# Reading side-chain swaps in a minibinder for a SinR family protein

The target is a SinR family protein from Actinomycetes.

Target sequence: MTAYLVSYDLKAPGKNYDSLIKYLKSHTNWWHHLGSTWVIVTNLSATQLRDGIAEHADDNDKFLVVKSGGIGAWSGFSTEGSEWLRKQL

Starting minibinder: MSKNALKILKRVLKALKVILKAIKKDPTYSKKHIKAVKVLIKLAKKAIKTGDKNLIKQMIKTIDKAFGGQGNGAITKVENDLEEILAQ

Predicted starting complex, target first:
Amino acid sequence: MTAYLVSYDLKAPGKNYDSLIKYLKSHTNWWHHLGSTWVIVTNLSATQLRDGIAEHADDNDKFLVVKSGGIGAWSGFSTEGSEWLRKQL
Amino acid sequence: MSKNALKILKRVLKALKVILKAIKKDPTYSKKHIKAVKVLIKLAKKAIKTGDKNLIKQMIKTIDKAFGGQGNGAITKVENDLEEILAQ
């Protein structure tokens, strides 16, 4: 299992937004305590995860998928959101 | 509730019992998540017995409240199945 930081910038979030959200939530574990940034735990490679995201997005949309390095810092999340990051990054 | 909806709901109950065992062993889930899944099991059993679709709506609301910021693919499939029941 690999943890990825996923961030997107959707030009016209419409019909595809619901399908994108459902796709991201279909993975082994997911974290969504920011507007357009998730942490996804999956067996997929970064390339495979990006390709899956692209199937639920428009040609003008932007995505970034970055493997977690295991170290992070954060502020402002709930206890549950913070504990998840501490254990899964 | 239709025969198909009842079949889906029985599958949901089985999945919820598996989810409960899994999240009890997973430190990324809190007592809040465990309590929510126990409530879902009780609501599913009652919905199977009574056929009351309002209990299905309560289950979806319970999932959204407890798993709004984080979750797993198994709880997502349960929510999708519940939405399918309401669409019938």

All structures and outcomes here come from computer predictions evaluated at the interface, not from measurements.

## Thr28Ser and Phe67Tyr

What do two conservative swaps in the binder's loops do?

Result: The pair is predicted to be neutral, so the starting sequence remains the working design. Ser28 hydrogen-bonds to target Gln88 but loses threonine's packing on target Trp84, perhaps an even trade. Tyr67, like phenylalanine, only grazes target Trp30.

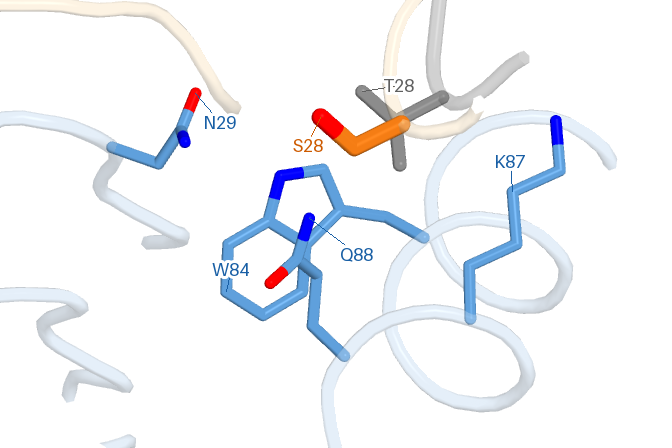
Thr28Ser near target Trp84 and Gln88, with the old side chain gray, the new one orange and target residues blue. Here and below, any dashes link polar atoms that lie close in one sampled model; the text goes by what most predictions agree on, which may be fewer bonds.

## Pro27Asn and Gln70Phe

How does the binder fare with asparagine in a loop and phenylalanine on its strand?

Result: Predicted affinity increases, and this mutant becomes the working design. Asn27 keeps proline's packing on target Lys87 and adds a hydrogen bond involving the backbone. Phe70 gives up glutamine's hydrogen bonds to target His33 and Glu80, but still packs on Glu80 and Trp84 and now reaches Trp31. Aromatic packing may offset the lost bonds, which include binder Tyr29's to target Asn29, though either swap could explain the gain.

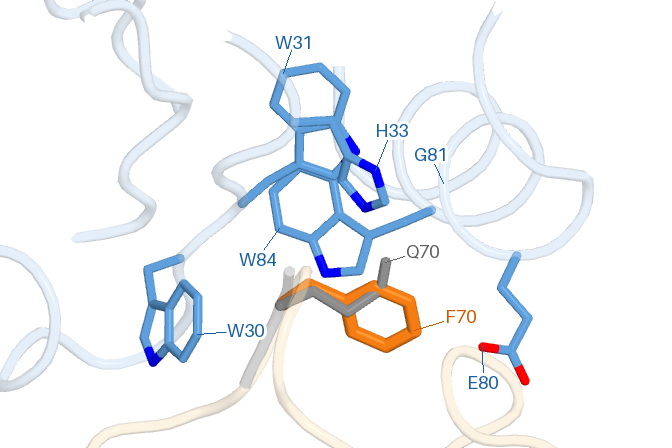
Gln70Phe among target Trp31, His33, Glu80 and Trp84.

## Gly69Ala and Asn72Leu

What follows from adding nonpolar groups just before and on the strand?

Result: The mutant scores below the working design. Ala69 keeps the backbone hydrogen bond to target His32 and adds packing on His33. Leu72, like asparagine, only skims the target around Asn29 and Trp30, and binder Tyr29 regains its bond to target Asn29. These contacts do not explain the decline.

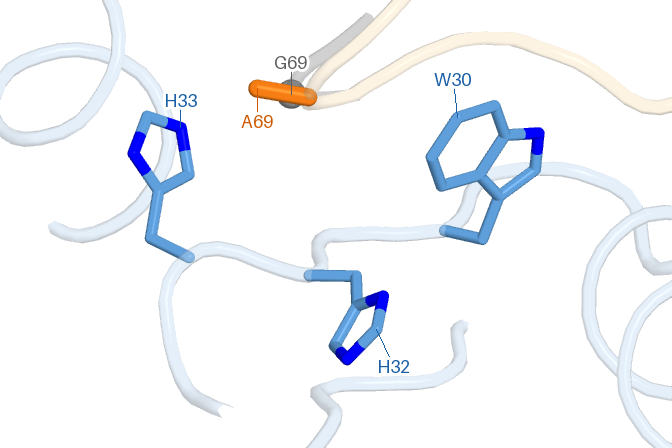
Gly69Ala beside target His32 and His33.

## Asn27His and Glu83Leu

What happens with histidine in the loop and leucine in the binder's last helix?

Result: This is a poorer predicted binder. His27 retains the hydrogen bond to target Lys87 but no longer packs on it. Leu83, being uncharged, cannot keep glutamate's salt bridge with target Lys22 and makes no lasting contact. Either loss could outweigh the return of binder Tyr29's bond to target Asn29.

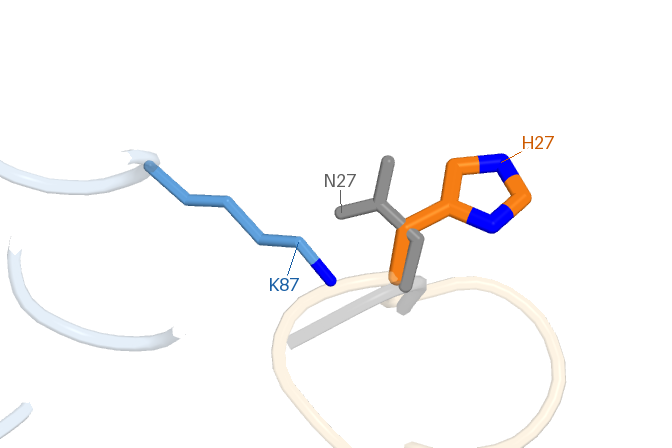
Asn27His beside target Lys87.

## Phe67Ile and Phe70Arg

How does the design respond when both phenylalanines are replaced?

Result: The mutant scores far below the working design, with no reliable placement on the target. Phe70 lay against target Trp31, Glu80 and Trp84, and a flexible, charged arginine may suit that largely aromatic site poorly. Phe67 hardly met the target, but could matter to the binder's own fold.

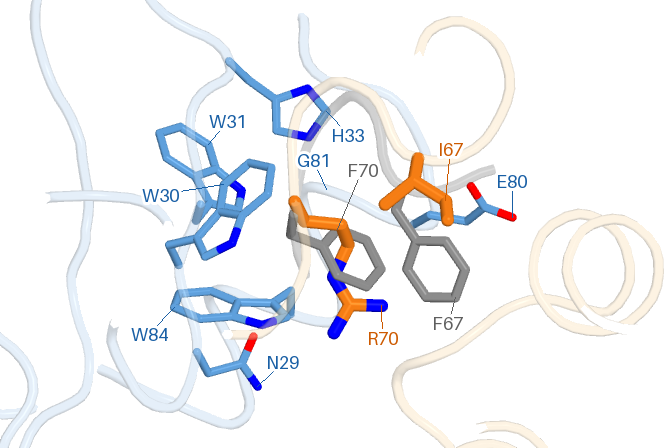
Phe70Arg and Phe67Ile, with target Trp30, Trp31, Glu80 and Trp84.

## Phe70Leu and Thr76Asp

What about leucine on the strand and aspartate in the last helix?

Result: Predicted affinity is much lower, and the binding geometry is uncertain. Thr76 packed on target Lys25 and hydrogen-bonded to its backbone, plausibly through the hydroxyl that aspartate lacks. Leu70 stays hydrophobic but offers no flat ring to the target's tryptophans. The two effects cannot be separated.

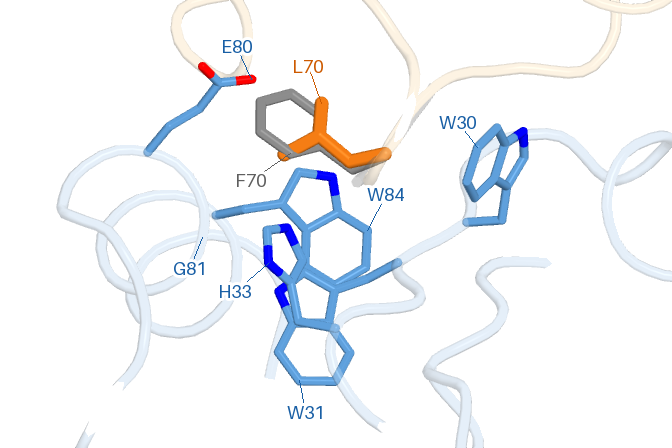
Phe70Leu near target Trp31, Glu80 and Trp84.

## Thr28Asn and Phe70Asp

How do short polar side chains serve at these loop and strand positions?

Result: The swaps are predicted to be strongly deleterious, and no dependable complex emerges. Asp70 would put a negative charge near target Glu80 while removing the ring that packed on Trp31 and Trp84. Asn28 may also disturb threonine's packing on target Trp84 and its hydrogen bond to Gln88.

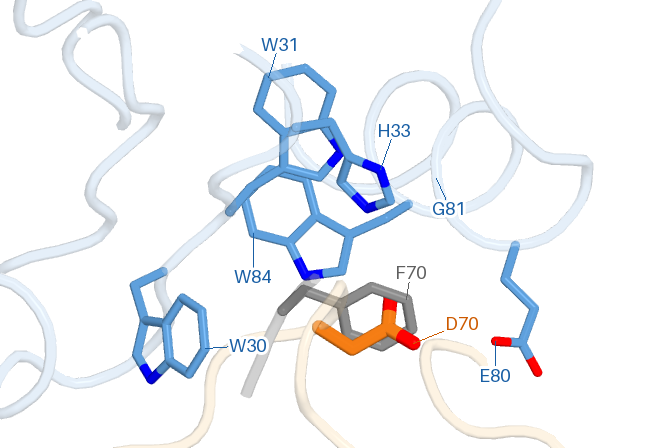
Phe70Asp, overlaid on the earlier design's pose, near target Trp31, Glu80 and Trp84.

## Gly68Asp and Asn72Leu

What does the strand leucine do when paired with a loop aspartate?

Result: The mutant scores above the working design and replaces it. Asp68 makes no stable target contact, where glycine brushed Trp30 and His32, and Leu72 remains peripheral. Binder Tyr29 regains its hydrogen bond to target Asn29, while binder Ser30 loses one to target Glu80. The contacts offer no clear cause. Leu72 also appeared in a poorer mutant, so it is no guarantee of improvement.

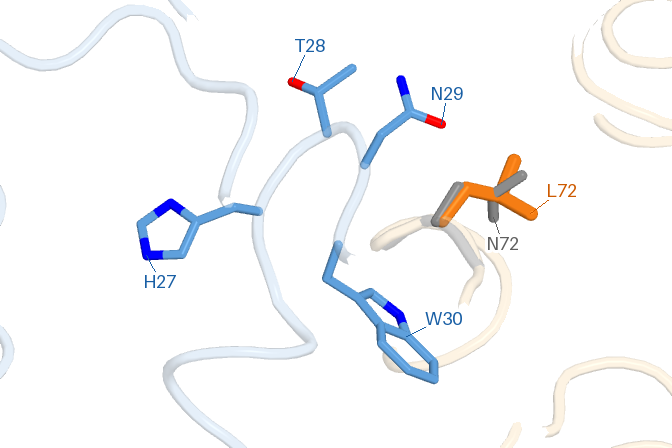
Asn72Leu near target His27, Thr28, Asn29 and Trp30.

## Thr28Gln and Phe70Tyr

What comes of a longer loop side chain and a hydroxyl on the strand's ring?

Result: Predicted affinity decreases. Tyr70 preserves the packing on target Trp31, Glu80 and Trp84 and adds a hydrogen bond to Glu80. Gln28 still packs on target Trp84 but loses threonine's bond to Gln88. That loss may matter, or the new hydroxyl may not repay the cost of shedding its water.

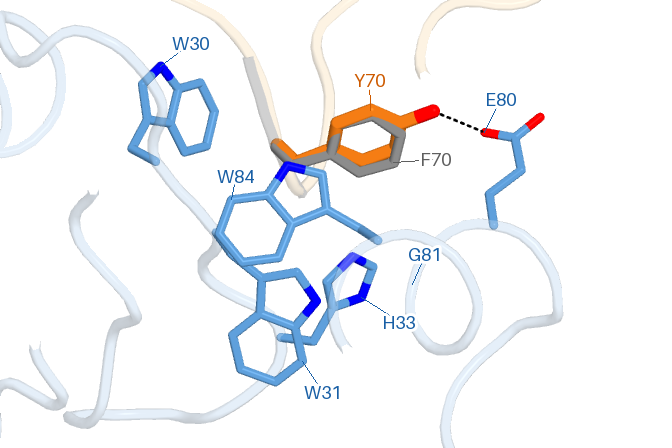
Phe70Tyr among target Trp31, Glu80 and Trp84.

## Phe67Leu and Leu72Glu

How much do a loop and a strand position at the interface's margin matter?

Result: This is a much poorer predicted binder, without a trustworthy docked arrangement. Phe67 only grazed target Trp30, and Leu72 skimmed the stretch from Lys25 to Trp30, so lost contacts explain little. The ring may support the binder's loop, or glutamate's charge may be unwelcome on the strand.

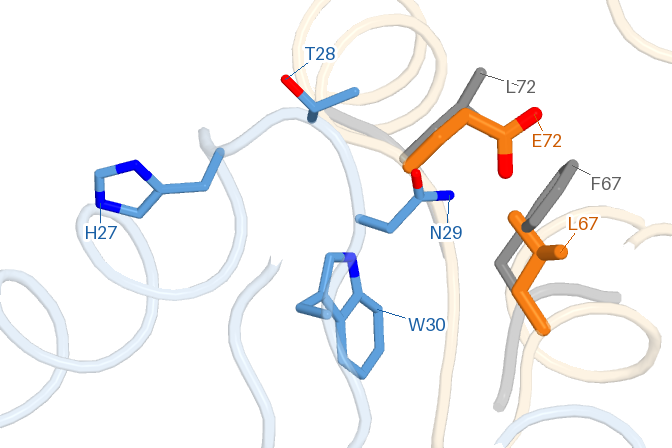
Leu72Glu and Phe67Leu near target Thr28, Asn29 and Trp30.

## Thr76Ile and Glu83Gln

What happens when two residues of the last helix keep roughly their shape but change chemistry?

Result: Predicted affinity falls sharply. Ile76 still packs on target Lys25 but has no hydroxyl to bond with its backbone. Neutral Gln83 loses the salt bridge with target Lys22 and finds no other partner. Shape alone appears insufficient for this helix.

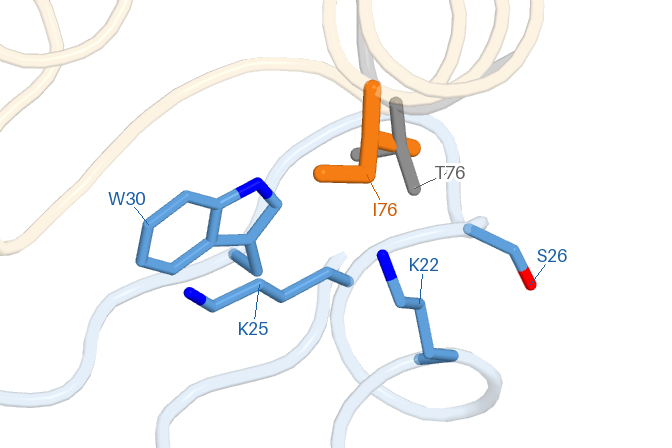
Thr76Ile near target Lys22 and Lys25.

## Gly69His and Asn80Gln

What is the effect of larger polar residues before the strand and in the last helix?

Result: The pair is predicted to be deleterious. His69 keeps the backbone pairing with target His32, bonds further to that backbone and packs on His33. Gln80 loses asparagine's faint contact with target Lys22. Elsewhere, binder Ser30 bonds to target Glu80 again and binder Phe70 packs on target Gly81. The added contacts leave the lower ranking unexplained.

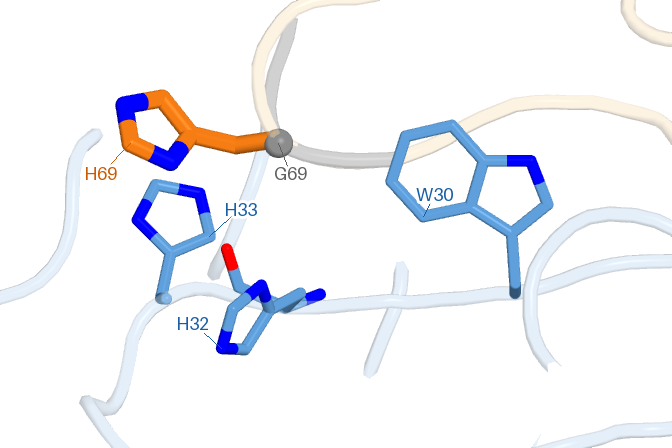
Gly69His beside target His32 and His33.

## Thr76Ile and Glu83Leu

What if both of these helix positions become hydrophobic?

Result: The mutant scores far below the working design, and the prediction cannot place it with confidence. Neither new side chain can supply the polar link its predecessor made, Thr76 to the backbone of target Lys25 and Glu83 to target Lys22. This fits the idea that those links hold the helix against the target.

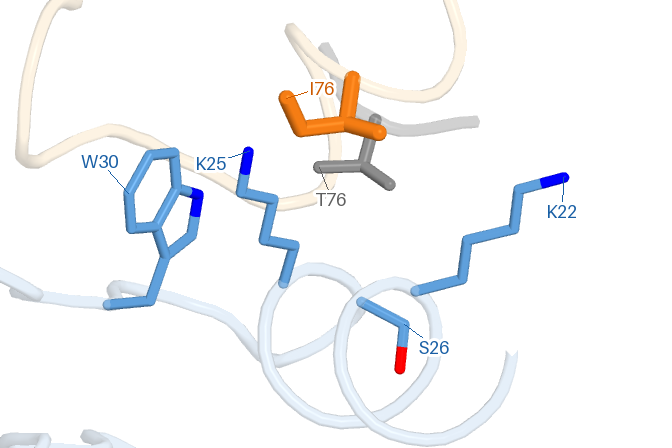
Thr76Ile with target Lys22, Lys25 and Ser26.

## His33Ser and Gly71Leu

How does the binder take a smaller residue in its second helix and a larger one on the strand?

Result: Predicted affinity drops steeply, with no credible bound position. Gly71 paired backbone to backbone with target Trp30, and a leucine may crowd that close approach. Binder His33 touched target Glu80 only lightly, making it the less obvious cause, though neither swap is tested alone.

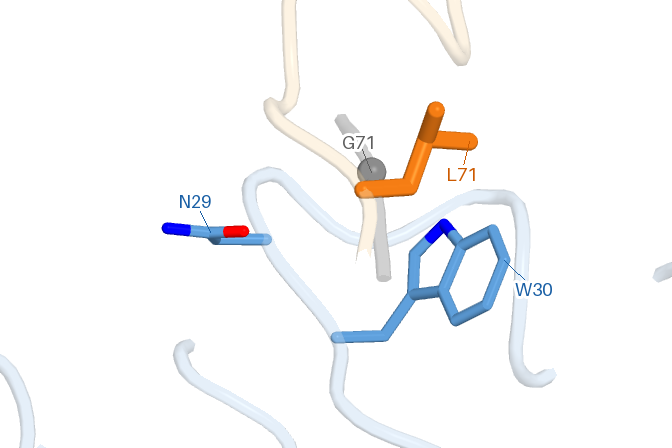
Gly71Leu beside target Asn29 and Trp30.

## Gly69Val and Phe70Gln

What does a loop valine do alongside a return to the strand's original glutamine?

Result: Predicted affinity is higher, and this mutant is the new working design. Val69 keeps the backbone bond to target His32 and packs on His33. Gln70 gives up target Trp31 but restores the hydrogen bond to His33 and still packs on Glu80 and Trp84. Binder Asn80 gains a hydrogen bond to target Lys22.

Alanine and histidine at 69 also packed on target His33 in poorer mutants, so that contact is not enough. Valine's branching may steady the backbone, or it may work particularly well beside glutamine.

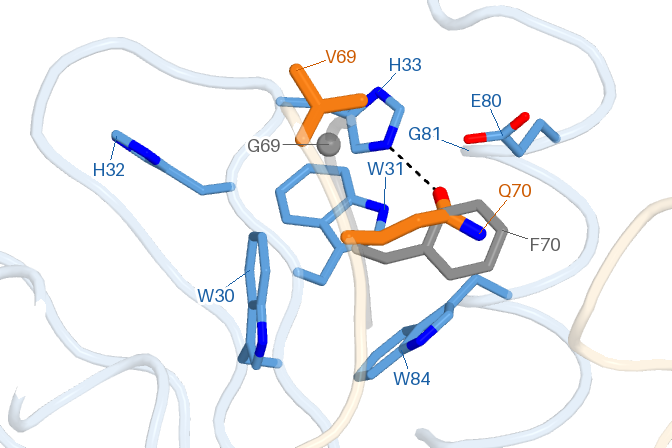
Phe70Gln and Gly69Val near target Trp31, His32, His33, Glu80 and Trp84.

## Gln70Ile and Glu83Arg

What follows from a hydrophobic strand residue and a reversed charge in the last helix?

Result: The swaps are predicted to be strongly deleterious. Ile70 reaches target Trp31 but cannot hydrogen-bond to His33. Arg83 loses the salt bridge with target Lys22, which it would tend to repel. Binder Thr28 and Asn80 lose their bonds to target Gln88 and Lys22, respectively, and binder Asp68 now lies near the like-charged target Glu80.

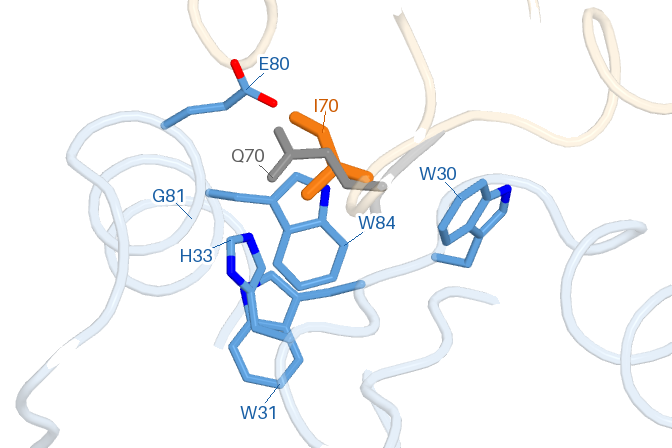
Gln70Ile among target Trp31, His33, Glu80 and Trp84.

## Gln70Tyr and Glu83Tyr

How does tyrosine do at both positions?

Result: Predicted affinity is far lower. Tyr70 trades the hydrogen bond to target His33 for packing on Trp31. Tyr83 makes no persistent contact, and target Lys22 loses both its salt bridge and its bond to binder Asn80. Extra aromatic surface apparently does not compensate.

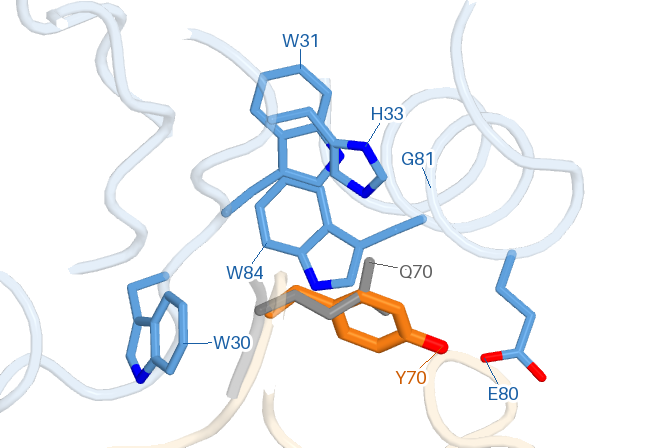
Gln70Tyr near target Trp31, His33, Glu80 and Trp84.

## Gln70His and Gly73Ala

What about a polar ring on the strand and a methyl group at the start of the last helix?

Result: The mutant is a far poorer predicted binder. His70 keeps the hydrogen bond to target His33 and adds packing on it and Trp31, while Ala73 keeps the backbone bonds to target His27 and Thr28. Farther away, binder Asn27 loses target Lys87 and binder Thr28 loses its bond to target Gln88, although binder Asp26 forms a salt bridge with Lys87. The added bulk may shift the binder enough to unseat that loop.

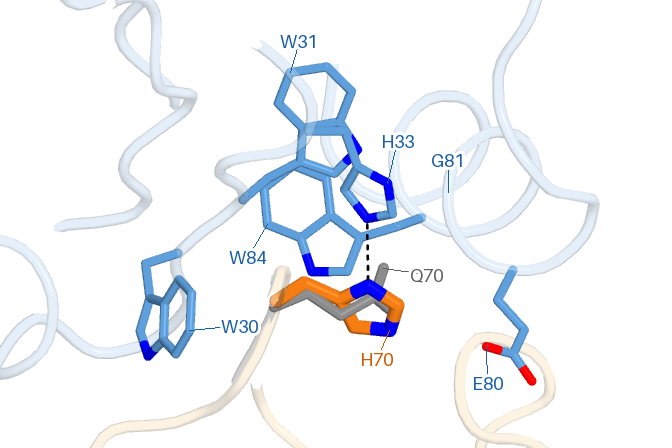
Gln70His among target Trp31, His33, Glu80 and Trp84.

## What this target wants from a binder

The best design carries Pro27Asn, Gly68Asp, Gly69Val and Asn72Leu, with its original Gln70 restored. It scores far above the start, and its interface is predicted with confidence.

Final sequence: MSKNALKILKRVLKALKVILKAIKKDNTYSKKHIKAVKVLIKLAKKAIKTGDKNLIKQMIKTIDKAFDVQGLGAITKVENDLEEILAQ

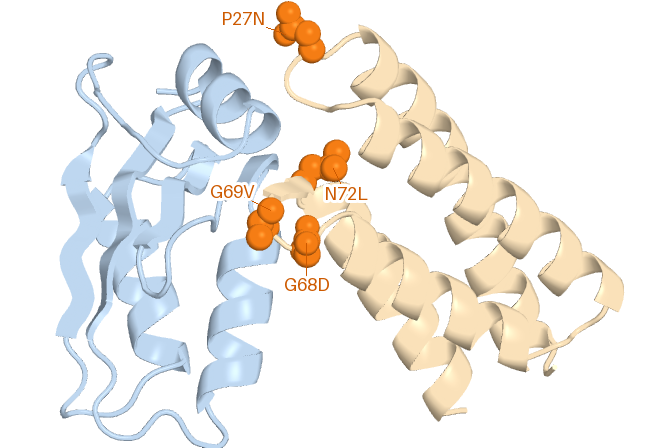
The whole final complex, with the target pale blue, the binder pale orange and side chains that differ from the start as orange spheres.

The predictions favor a binder whose backbone pairs with the target: Val69 with target His32, Gly71 with target Trp30, and Gly73 with target His27 and Thr28. Glycine looks safest at 71 and 73. Binder position 70 favors glutamine, which bonds to target His33 while packing on Glu80 and Trp84. Phenylalanine also serves there in an earlier setting.

Polar contacts flank this core. In the binder's last helix, the predictions favor Thr76 against target Lys25, and Asn80 and negatively charged Glu83 against target Lys22. On the other side, binder Asn27 meets target Lys87, Thr28 meets target Trp84 and Gln88, Tyr29 bonds to target Asn29, and Lys32 forms a salt bridge with target Glu80.

The predictions disfavor removing the charge at binder position 83, the hydroxyl at 76 or the aromatic ring at 67, and placing a charge at 70 or 72. Because the swaps come in pairs, each of these preferences is an inference, and extra contacts alone do not reliably raise predicted affinity.